Researcher: The target is a DUF1893 domain-containing protein from Eubacteriales, possibly just one domain of it. The binder is an antibody Fv.

Target: MREDLLKKVAEKEALAILTDSLGNVIWESDKSPVAAMYGQYFEHQFSGVKAMVLYANQAGIAMGIMAGRIPIRECHGVRMSEGGLKMFREMGVAVTYAELIPLVKSSKDDTKVCPIEQFLYDHRDQGEQWEFLEERFKKN

Starting antibody: VH: QVQLVQSGAEVKKPGASVKVSCKASGYTLTYYYMHWVRQAPGQGLEWMGRILPDNGNTKYAPRLQDRVTMTRDTSTSTVYMELSSLRSEDTAVYYCARQRDSGLAYWGQGTTVTVSS VL: DVVMTQSPLSLPVTLGQPASISCKSSQSVLLPNGENLLNWFQQRPGQSPRRLIYEASNRASGVPDRFSGSGSGTDFTLKISRVEAEDVGVYYCMQTVQYPYTFGQGTRLEIK

Backbone model:
Amino acid sequence: MREDLLKKVAEKEALAILTDSLGNVIWESDKSPVAAMYGQYFEHQFSGVKAMVLYANQAGIAMGIMAGRIPIRECHGVRMSEGGLKMFREMGVAVTYAELIPLVKSSKDDTKVCPIEQFLYDHRDQGEQWEFLEERFKKN
Amino acid sequence: QVQLVQSGAEVKKPGASVKVSCKASGYTLTYYYMHWVRQAPGQGLEWMGRILPDNGNTKYAPRLQDRVTMTRDTSTSTVYMELSSLRSEDTAVYYCARQRDSGLAYWGQGTTVTVSS
Amino acid sequence: DVVMTQSPLSLPVTLGQPASISCKSSQSVLLPNGENLLNWFQQRPGQSPRRLIYEASNRASGVPDRFSGSGSGTDFTLKISRVEAEDVGVYYCMQTVQYPYTFGQGTRLEIK
Repeated sequence: MREDLLKKVAEKEALAILTDSLGNVIWESDKSPVAAMYGQYFEHQFSGVKAMVLYANQAGIAMGIMAGRIPIRECHGVRMSEGGLKMFREMGVAVTYAELIPLVKSSKDDTKVCPIEQFLYDHRDQGEQWEFLEERFKKN
Repeated sequence: QVQLVQSGAEVKKPGASVKVSCKASGYTLTYYYMHWVRQAPGQGLEWMGRILPDNGNTKYAPRLQDRVTMTRDTSTSTVYMELSSLRSEDTAVYYCARQRDSGLAYWGQGTTVTVSS
Repeated sequence: DVVMTQSPLSLPVTLGQPASISCKSSQSVLLPNGENLLNWFQQRPGQSPRRLIYEASNRASGVPDRFSGSGSGTDFTLKISRVEAEDVGVYYCMQTVQYPYTFGQGTRLEIK
């Protein structure tokens, strides 16, 4: 685990960072990390990497679902949602977090629940969840 | 209606391989994990692994990791499980099962694989 | 690996009487949010397994209300309030809290 990257996401200098197994940063986002991560995934920009480590200011259900699609082996969150934790464990991902929260908050307004998180929390069927994410983030 | 229809019974000799198919209908194959579970005669259930058909990503039980391969063909809505270097203790009924939530909600009819010399 | 231990392994029951099956895990299957990742399956003679209970206490669709699940952490129970002839079979618990997923040894329910 790279402590400097965990500090970087804790201080919101980036909201999410992926490294390879050697600790090299291969992707990061300072805005809307779920949208950026899913957009990158649908553009096939994660292919060829065998193992990844995720660092996130908030790790929720959408990131947990992505851990079944790309080879995330570890997730180090400052905050982790209850649904995210469940999803990461189901995917066999090693997790750490400083705080467990009910639901991920909007990155733009910390007083509001993230709309993506709320939908995924309310719709527990895997197919409904993936269809929602695909419609929202996969370009036509 | 979700249906999982598996290939027919197989008889194999020790050292051979077997490939069992599971054809899915009634849902979008690429949206759900598919698991494989086996049951030796008179024995309990053993989880073998799972595949995400969308990208082919797999997770195998450590005990079988060196011998099991799971694949898919999304064009035919089919997943496959191949077990190599067969031994008599691999004689079992092999089931595919589709995940729902964190459990195994839909099961195929099973495929009997008999390994005998 | 999480070891799942069922008792009893053989359960003869008189028709119309209750039945109770215990499942104990070697490690907690409880998530911090209070959910237990514990499933119960029924396997009738010659059939594929059928999910009865998910998350320890929720009945799967189409499962009669005479089946109920309870427990938390490491100790779980499946109850059948009034056993019917169609309940003959083997019952399995399964944990999904960590890989590899593991099943109990099974409990064979028979009508005596």

What is the site like?

Modeller: It is mostly helical, with adjoining loops and many charged side chains. Every structure and binding verdict here comes from computation, not experiment. Numbering runs sequentially along each chain rather than following an antibody scheme.

Researcher: The start, our first incumbent, has no reliable pose to read contacts from. Suppose heavy-chain Y31F were present. Would it become a poorer binder?

Modeller: Yes, a poorer one, by prediction. The mutant's placement is also uncertain, so contacts cannot explain why.

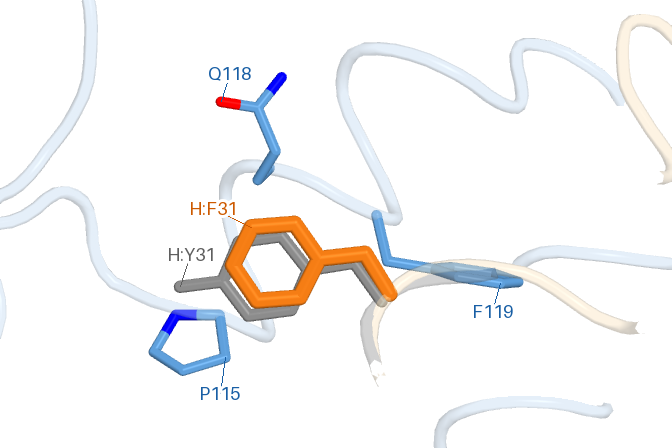
Heavy-chain Y31F, old side chain gray and new orange, with the old binder laid onto the new pose by target Pro115, Gln118 and Phe119 in blue. Dashes in these pictures mark polar contacts in a single prediction; a bond that most other predictions lack is treated as absent in the text.

Researcher: Heavy-chain Arg100 likewise has no assignable partner. Tell me whether R100N affects binding.

Modeller: It seems to: predicted binding improves greatly, making this the incumbent. A definite pose appears, with Asn100 hydrogen-bonded to target Gln126, backbone to backbone. Since that bond needs no particular side chain, arginine's bulk or charge is probably the obstacle.

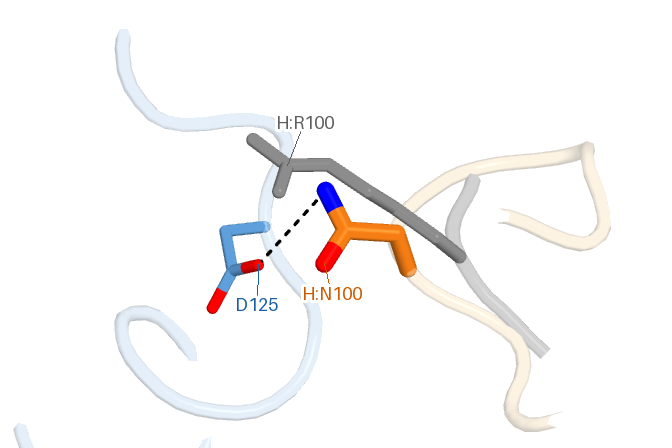
Heavy-chain R100N beside target Asp125.

Researcher: Heavy-chain Arg50 grazes target Glu90 and Met91. True or false: R50H would outperform the incumbent.

Modeller: False, the two are expected to tie, so arginine stays. His50 grazes only Glu90. Heavy-chain Asp54 gains a hydrogen bond to target Tyr41 while light-chain Tyr99 loses one to Glu90's backbone, perhaps an even trade.

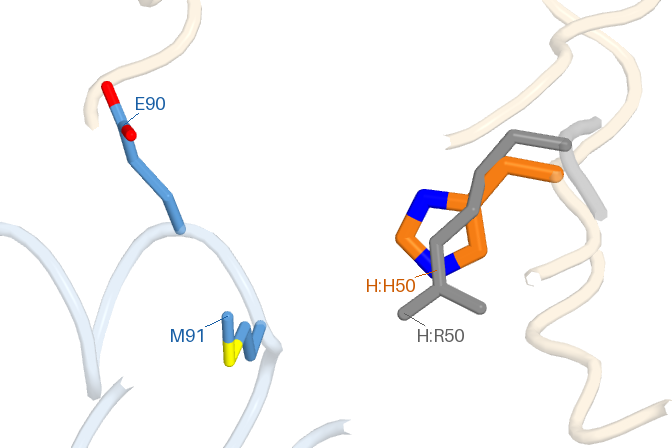
Heavy-chain R50H with target Glu90 and Met91.

Researcher: Light-chain Leu31 rests against target Lys86. Would L31Y make a poorer binder?

Modeller: Yes, a far poorer one in the prediction. The antibody no longer docks convincingly, suggesting the larger ring does not fit.

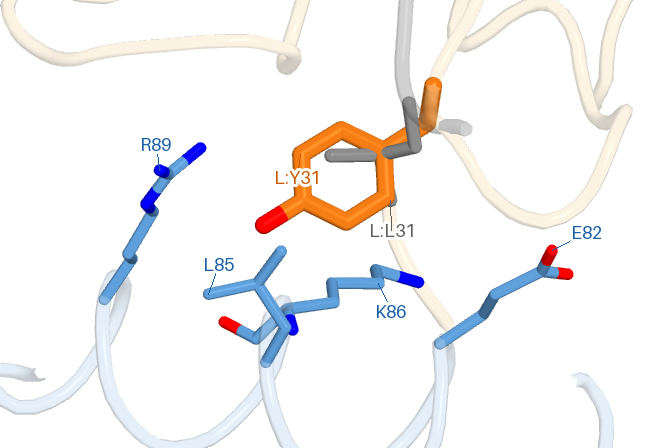
Light-chain L31Y among target Glu82, Leu85, Lys86 and Arg89.

Researcher: Light-chain Val97 just reaches target Arg89. Does V97F affect binding?

Modeller: It seems to: modelled binding improves, and the change is kept. Phe97 lies against Arg89 and hydrogen-bonds to it through the backbone, while heavy-chain Asp54 gains a bond to target Tyr41. The ring probably covers surface that valine is too short to reach.

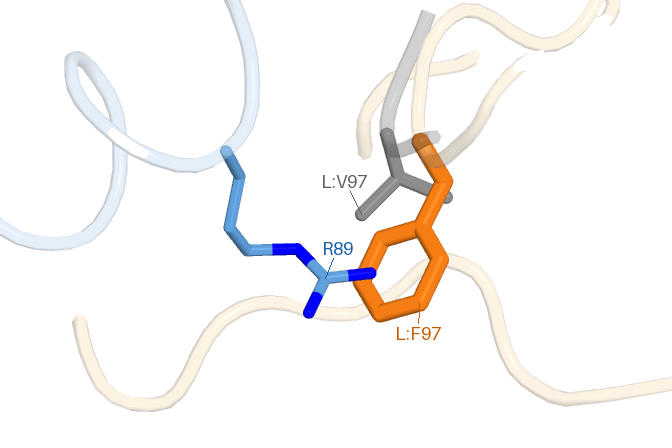
Light-chain V97F beside target Arg89.

Researcher: Heavy-chain Tyr31 now lies against target Gly127, Trp130, Glu131 and Glu134, hydrogen-bonding to the last. True or false: Y31F would outperform this incumbent.

Modeller: False, a tie is predicted, and tyrosine stays. Phenylalanine keeps the packing without the hydrogen bond, so the ring appears to matter more than the hydroxyl in this pose.

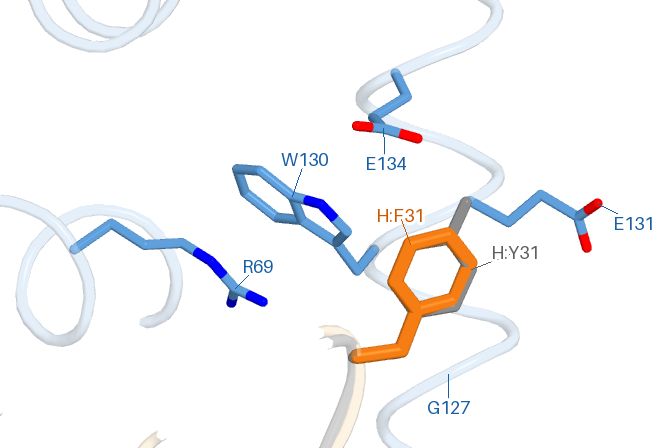
Heavy-chain Y31F with target Gly127, Trp130, Glu131 and Glu134.

Researcher: Light-chain Asn33 contacts target Glu82. Suppose N33D were present. Would binding suffer?

Modeller: Yes, it is computed to weaken. Aspartate keeps the contact but puts a negative charge beside Glu82, which likely repels it.

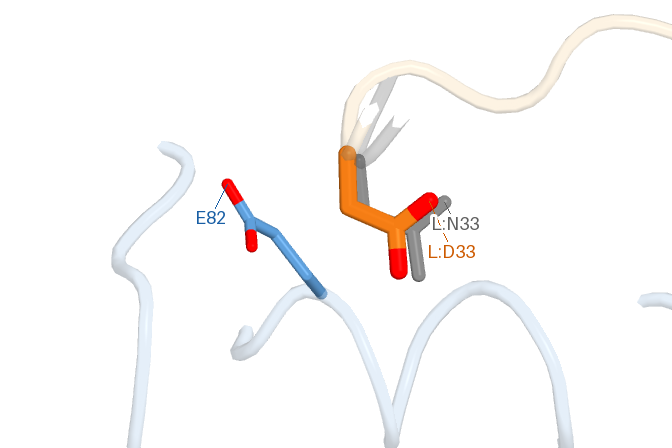
Light-chain N33D beside target Glu82.

Researcher: Heavy-chain Asn55 hydrogen-bonds to the backbone of target Gly68 and Arg69. Tell me whether N55D matters.

Modeller: It seems to: predicted binding weakens sharply. Asp55 only skims those residues and target Tyr41, and light-chain Tyr99 loses its packing against target Glu90. Asparagine's amide can donate hydrogen bonds to backbone carbonyls and aspartate cannot, a likely cause.

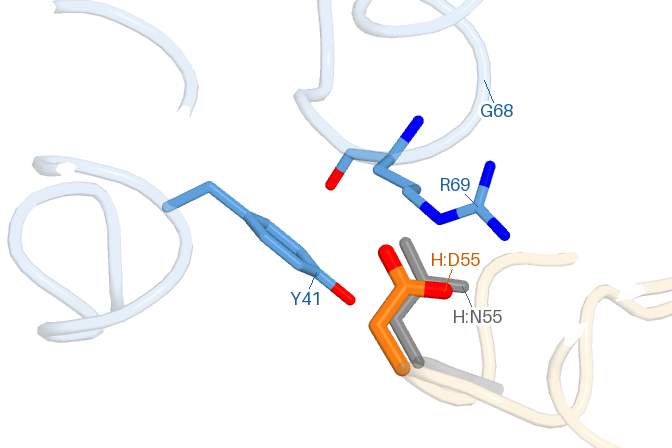
Heavy-chain N55D with target Tyr41, Gly68 and Arg69.

Researcher: Heavy-chain Tyr32 covers target Asp125, Gln126 and Gly127, hydrogen-bonding to Asp125. True or false: Y32N would beat the incumbent.

Modeller: False, it is expected to underperform. Only the Gln126 contact survives, presumably because asparagine is too small to span that stretch.

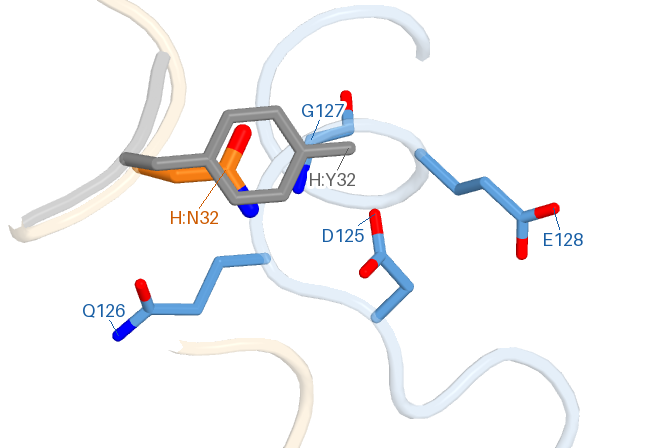
Heavy-chain Y32N along target Asp125 to Glu128.

Researcher: Back to light-chain Asn33, against target Glu82. Would N33R make a poorer binder?

Modeller: Yes, as modelled. Rather than pairing with Glu82, arginine brushes target Pro102 and Tyr121, and light-chain Glu35 and Glu55 lose their salt bridges to target Lys86. With both charges faring worse, a compact neutral residue seems to suit this spot.

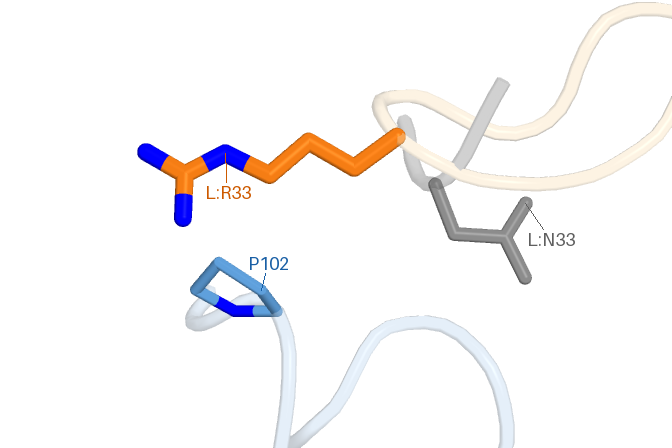
Light-chain N33R near target Pro102, with the old binder laid onto the new pose.

Researcher: Take heavy-chain Y31F, Y32W and D101E with light-chain Y99W. Both heavy-chain tyrosines sit as described, and Asp101 contacts target Arg124. Tyr99 touches target Glu90 and Gly92, bonding to Glu90's backbone. Does this set affect binding?

Modeller: It seems to: computed binding weakens greatly. Trp32 keeps the Asp125 bond and Glu101 the Arg124 contact, but Phe31 leaves Gly127, Trp32 leaves Gln126, and Trp99 shifts from Glu90 toward target Met91. Heavy-chain hydrogen bonds to target Gly68, Arg69 and Gln126 also vanish. The bulkier rings may displace the loops, though no change is isolated.

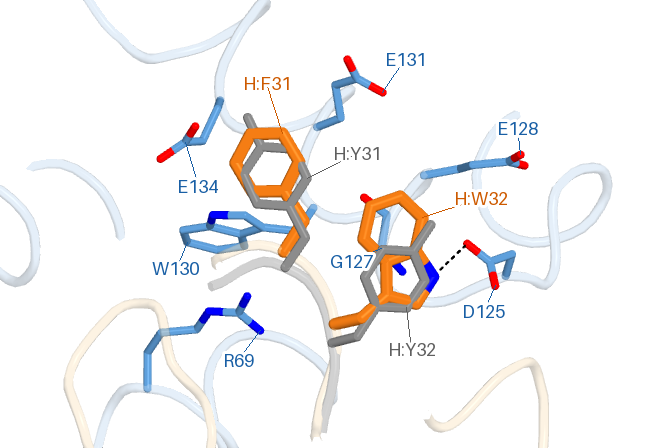
Heavy-chain Y31F and Y32W with target Asp125, Gly127, Trp130 and Glu134.

Researcher: Next, heavy-chain T30Y and Y33N with light-chain F97D and Y99T. Thr30 and Tyr33 make backbone hydrogen bonds to target Arg69 and Gln126 respectively, and Tyr33 touches target Met91. Phe97 and Tyr99 hold target Arg89 and Glu90. True or false: this mutant would outperform the incumbent.

Modeller: False, it is predicted to fall far behind. Asn33 keeps the Gln126 bond and Asp97 forms a salt bridge with Arg89, but Tyr30 trades Arg69 for target Trp130, and Thr99 merely skims target Gly92. Lost packing and backbone bonds may share the blame.

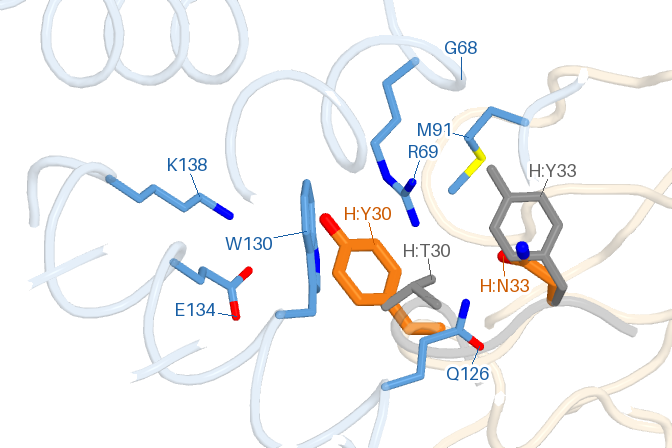
Heavy-chain Y33N and T30Y with target Arg69, Met91, Gln126 and Trp130.

Researcher: Suppose heavy-chain Y31F and N55Y came with light-chain F97Y and Y99E, replacing the residues at target Trp130, Gly68, Arg89 and Glu90 respectively. Would the binder be poorer?

Modeller: Yes, far poorer, by prediction. Phe31 and Tyr97 keep their packing, but Tyr55 and Glu99 lose the hydrogen bonds to the target's backbone. Position 55 is a plausible contributor, given N55D alone.

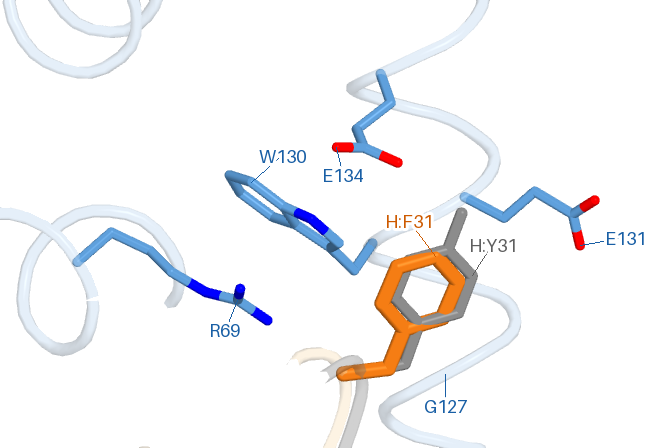
Heavy-chain Y31F with target Arg69, Gly127, Trp130, Glu131 and Glu134.

Researcher: Consider heavy-chain R50M with light-chain L31K, E35Q and E55Y. Arg50 grazes target Glu90 and Met91, and Leu31 touches target Lys86. Glu35 and Glu55 form salt bridges with that lysine, Glu35 also with target Arg124. Tell me whether binding is affected.

Modeller: It seems so: modelled binding drops steeply, and no dependable pose remains. Removing two acids and adding a lysine opposite a basic patch is probably unfavorable, though the individual effects are unknown.

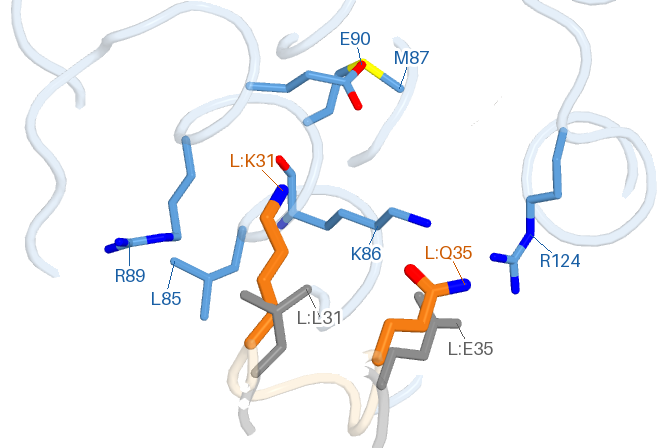
Light-chain E35Q and L31K near target Lys86 and Arg124, with the mutant laid onto the earlier design's pose.

Researcher: Now heavy-chain T28K and Y33L with light-chain N58K and Y101W. Thr28 and Asn58 have no stable partners, Tyr33 meets target Met91 and Gln126, and Tyr101 brushes target Glu90. True or false: this would beat the incumbent.

Modeller: True, it is predicted to bind better, and all four changes carry forward. Leu33 keeps the backbone bond to Gln126 and packs there instead of on Met91. The other three make no lasting contact. Heavy-chain Arg50 gains a hydrogen bond to Glu90's backbone, and light-chain Pro32 and Asn33 gain contacts with target Glu82, although others go, including heavy-chain Asp54's bond to target Tyr41. The interface may settle better overall, but no single change can take the credit.

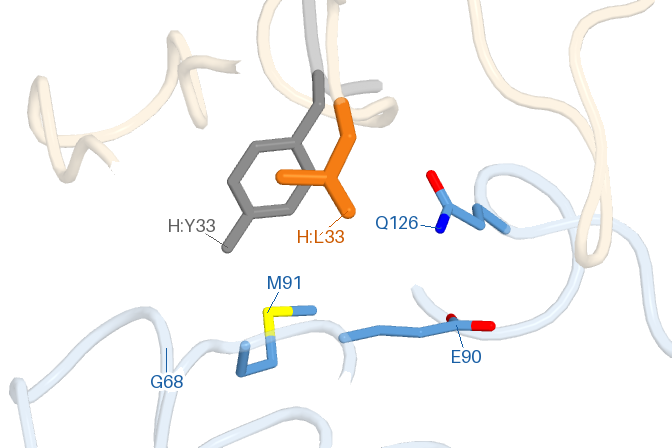
Heavy-chain Y33L with target Gly68, Glu90, Met91 and Gln126.

Researcher: Light-chain Phe97 still lies against target Arg89. Would F97E make a poorer binder?

Modeller: No, it is computed to be about as good, so phenylalanine stays. Glu97 forms a salt bridge with Arg89, apparently compensating for the lost packing.

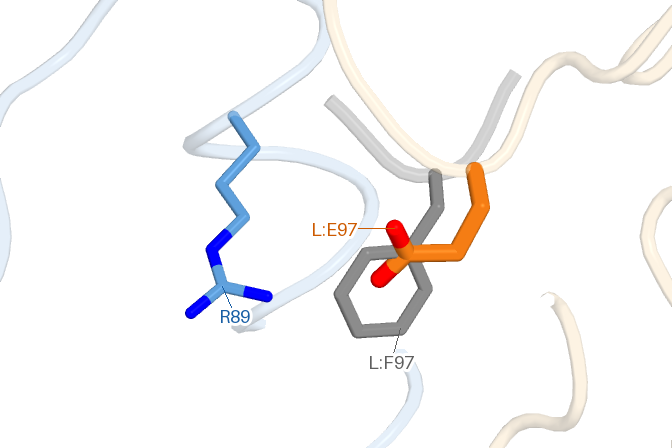
Light-chain F97E beside target Arg89.

Researcher: Which design is best overall?

Modeller: The one with heavy-chain T28K, Y33L and R100N and light-chain N58K, V97F and Y101W. It has a well-defined modelled interface and is predicted to bind far better than the start.

Its sequence: VH: QVQLVQSGAEVKKPGASVKVSCKASGYKLTYYLMHWVRQAPGQGLEWMGRILPDNGNTKYAPRLQDRVTMTRDTSTSTVYMELSSLRSEDTAVYYCARQNDSGLAYWGQGTTVTVSS VL: DVVMTQSPLSLPVTLGQPASISCKSSQSVLLPNGENLLNWFQQRPGQSPRRLIYEASKRASGVPDRFSGSGSGTDFTLKISRVEAEDVGVYYCMQTFQYPWTFGQGTRLEIK

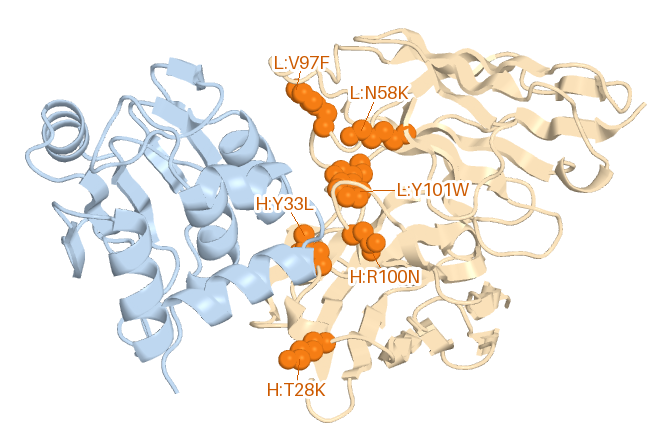
The final complex, target pale blue and binder pale orange, with side chains that differ from the start as orange spheres.

Researcher: What does this target want from a binder?

Modeller: On the heavy chain, the predictions favor asparagine over arginine at 100, where the backbone meets target Gln126, and a hydrogen-bond donor, Asn55, for the backbone of target Gly68 and Arg69. They also favor rings at 31 and 32, against target Trp130 and Asp125.

On the light chain, they favor leucine at 31 against target Lys86, neutral Asn33 beside target Glu82, and phenylalanine or glutamate at 97 for target Arg89. Keeping Tyr99 at target Glu90, and Glu35 and Glu55 near target Arg124, also looks favorable, though that rests on combined changes. They disfavor aspartate at heavy-chain 55, shrinking heavy-chain 32, a bulky ring at light-chain 31, and either charge at light-chain 33.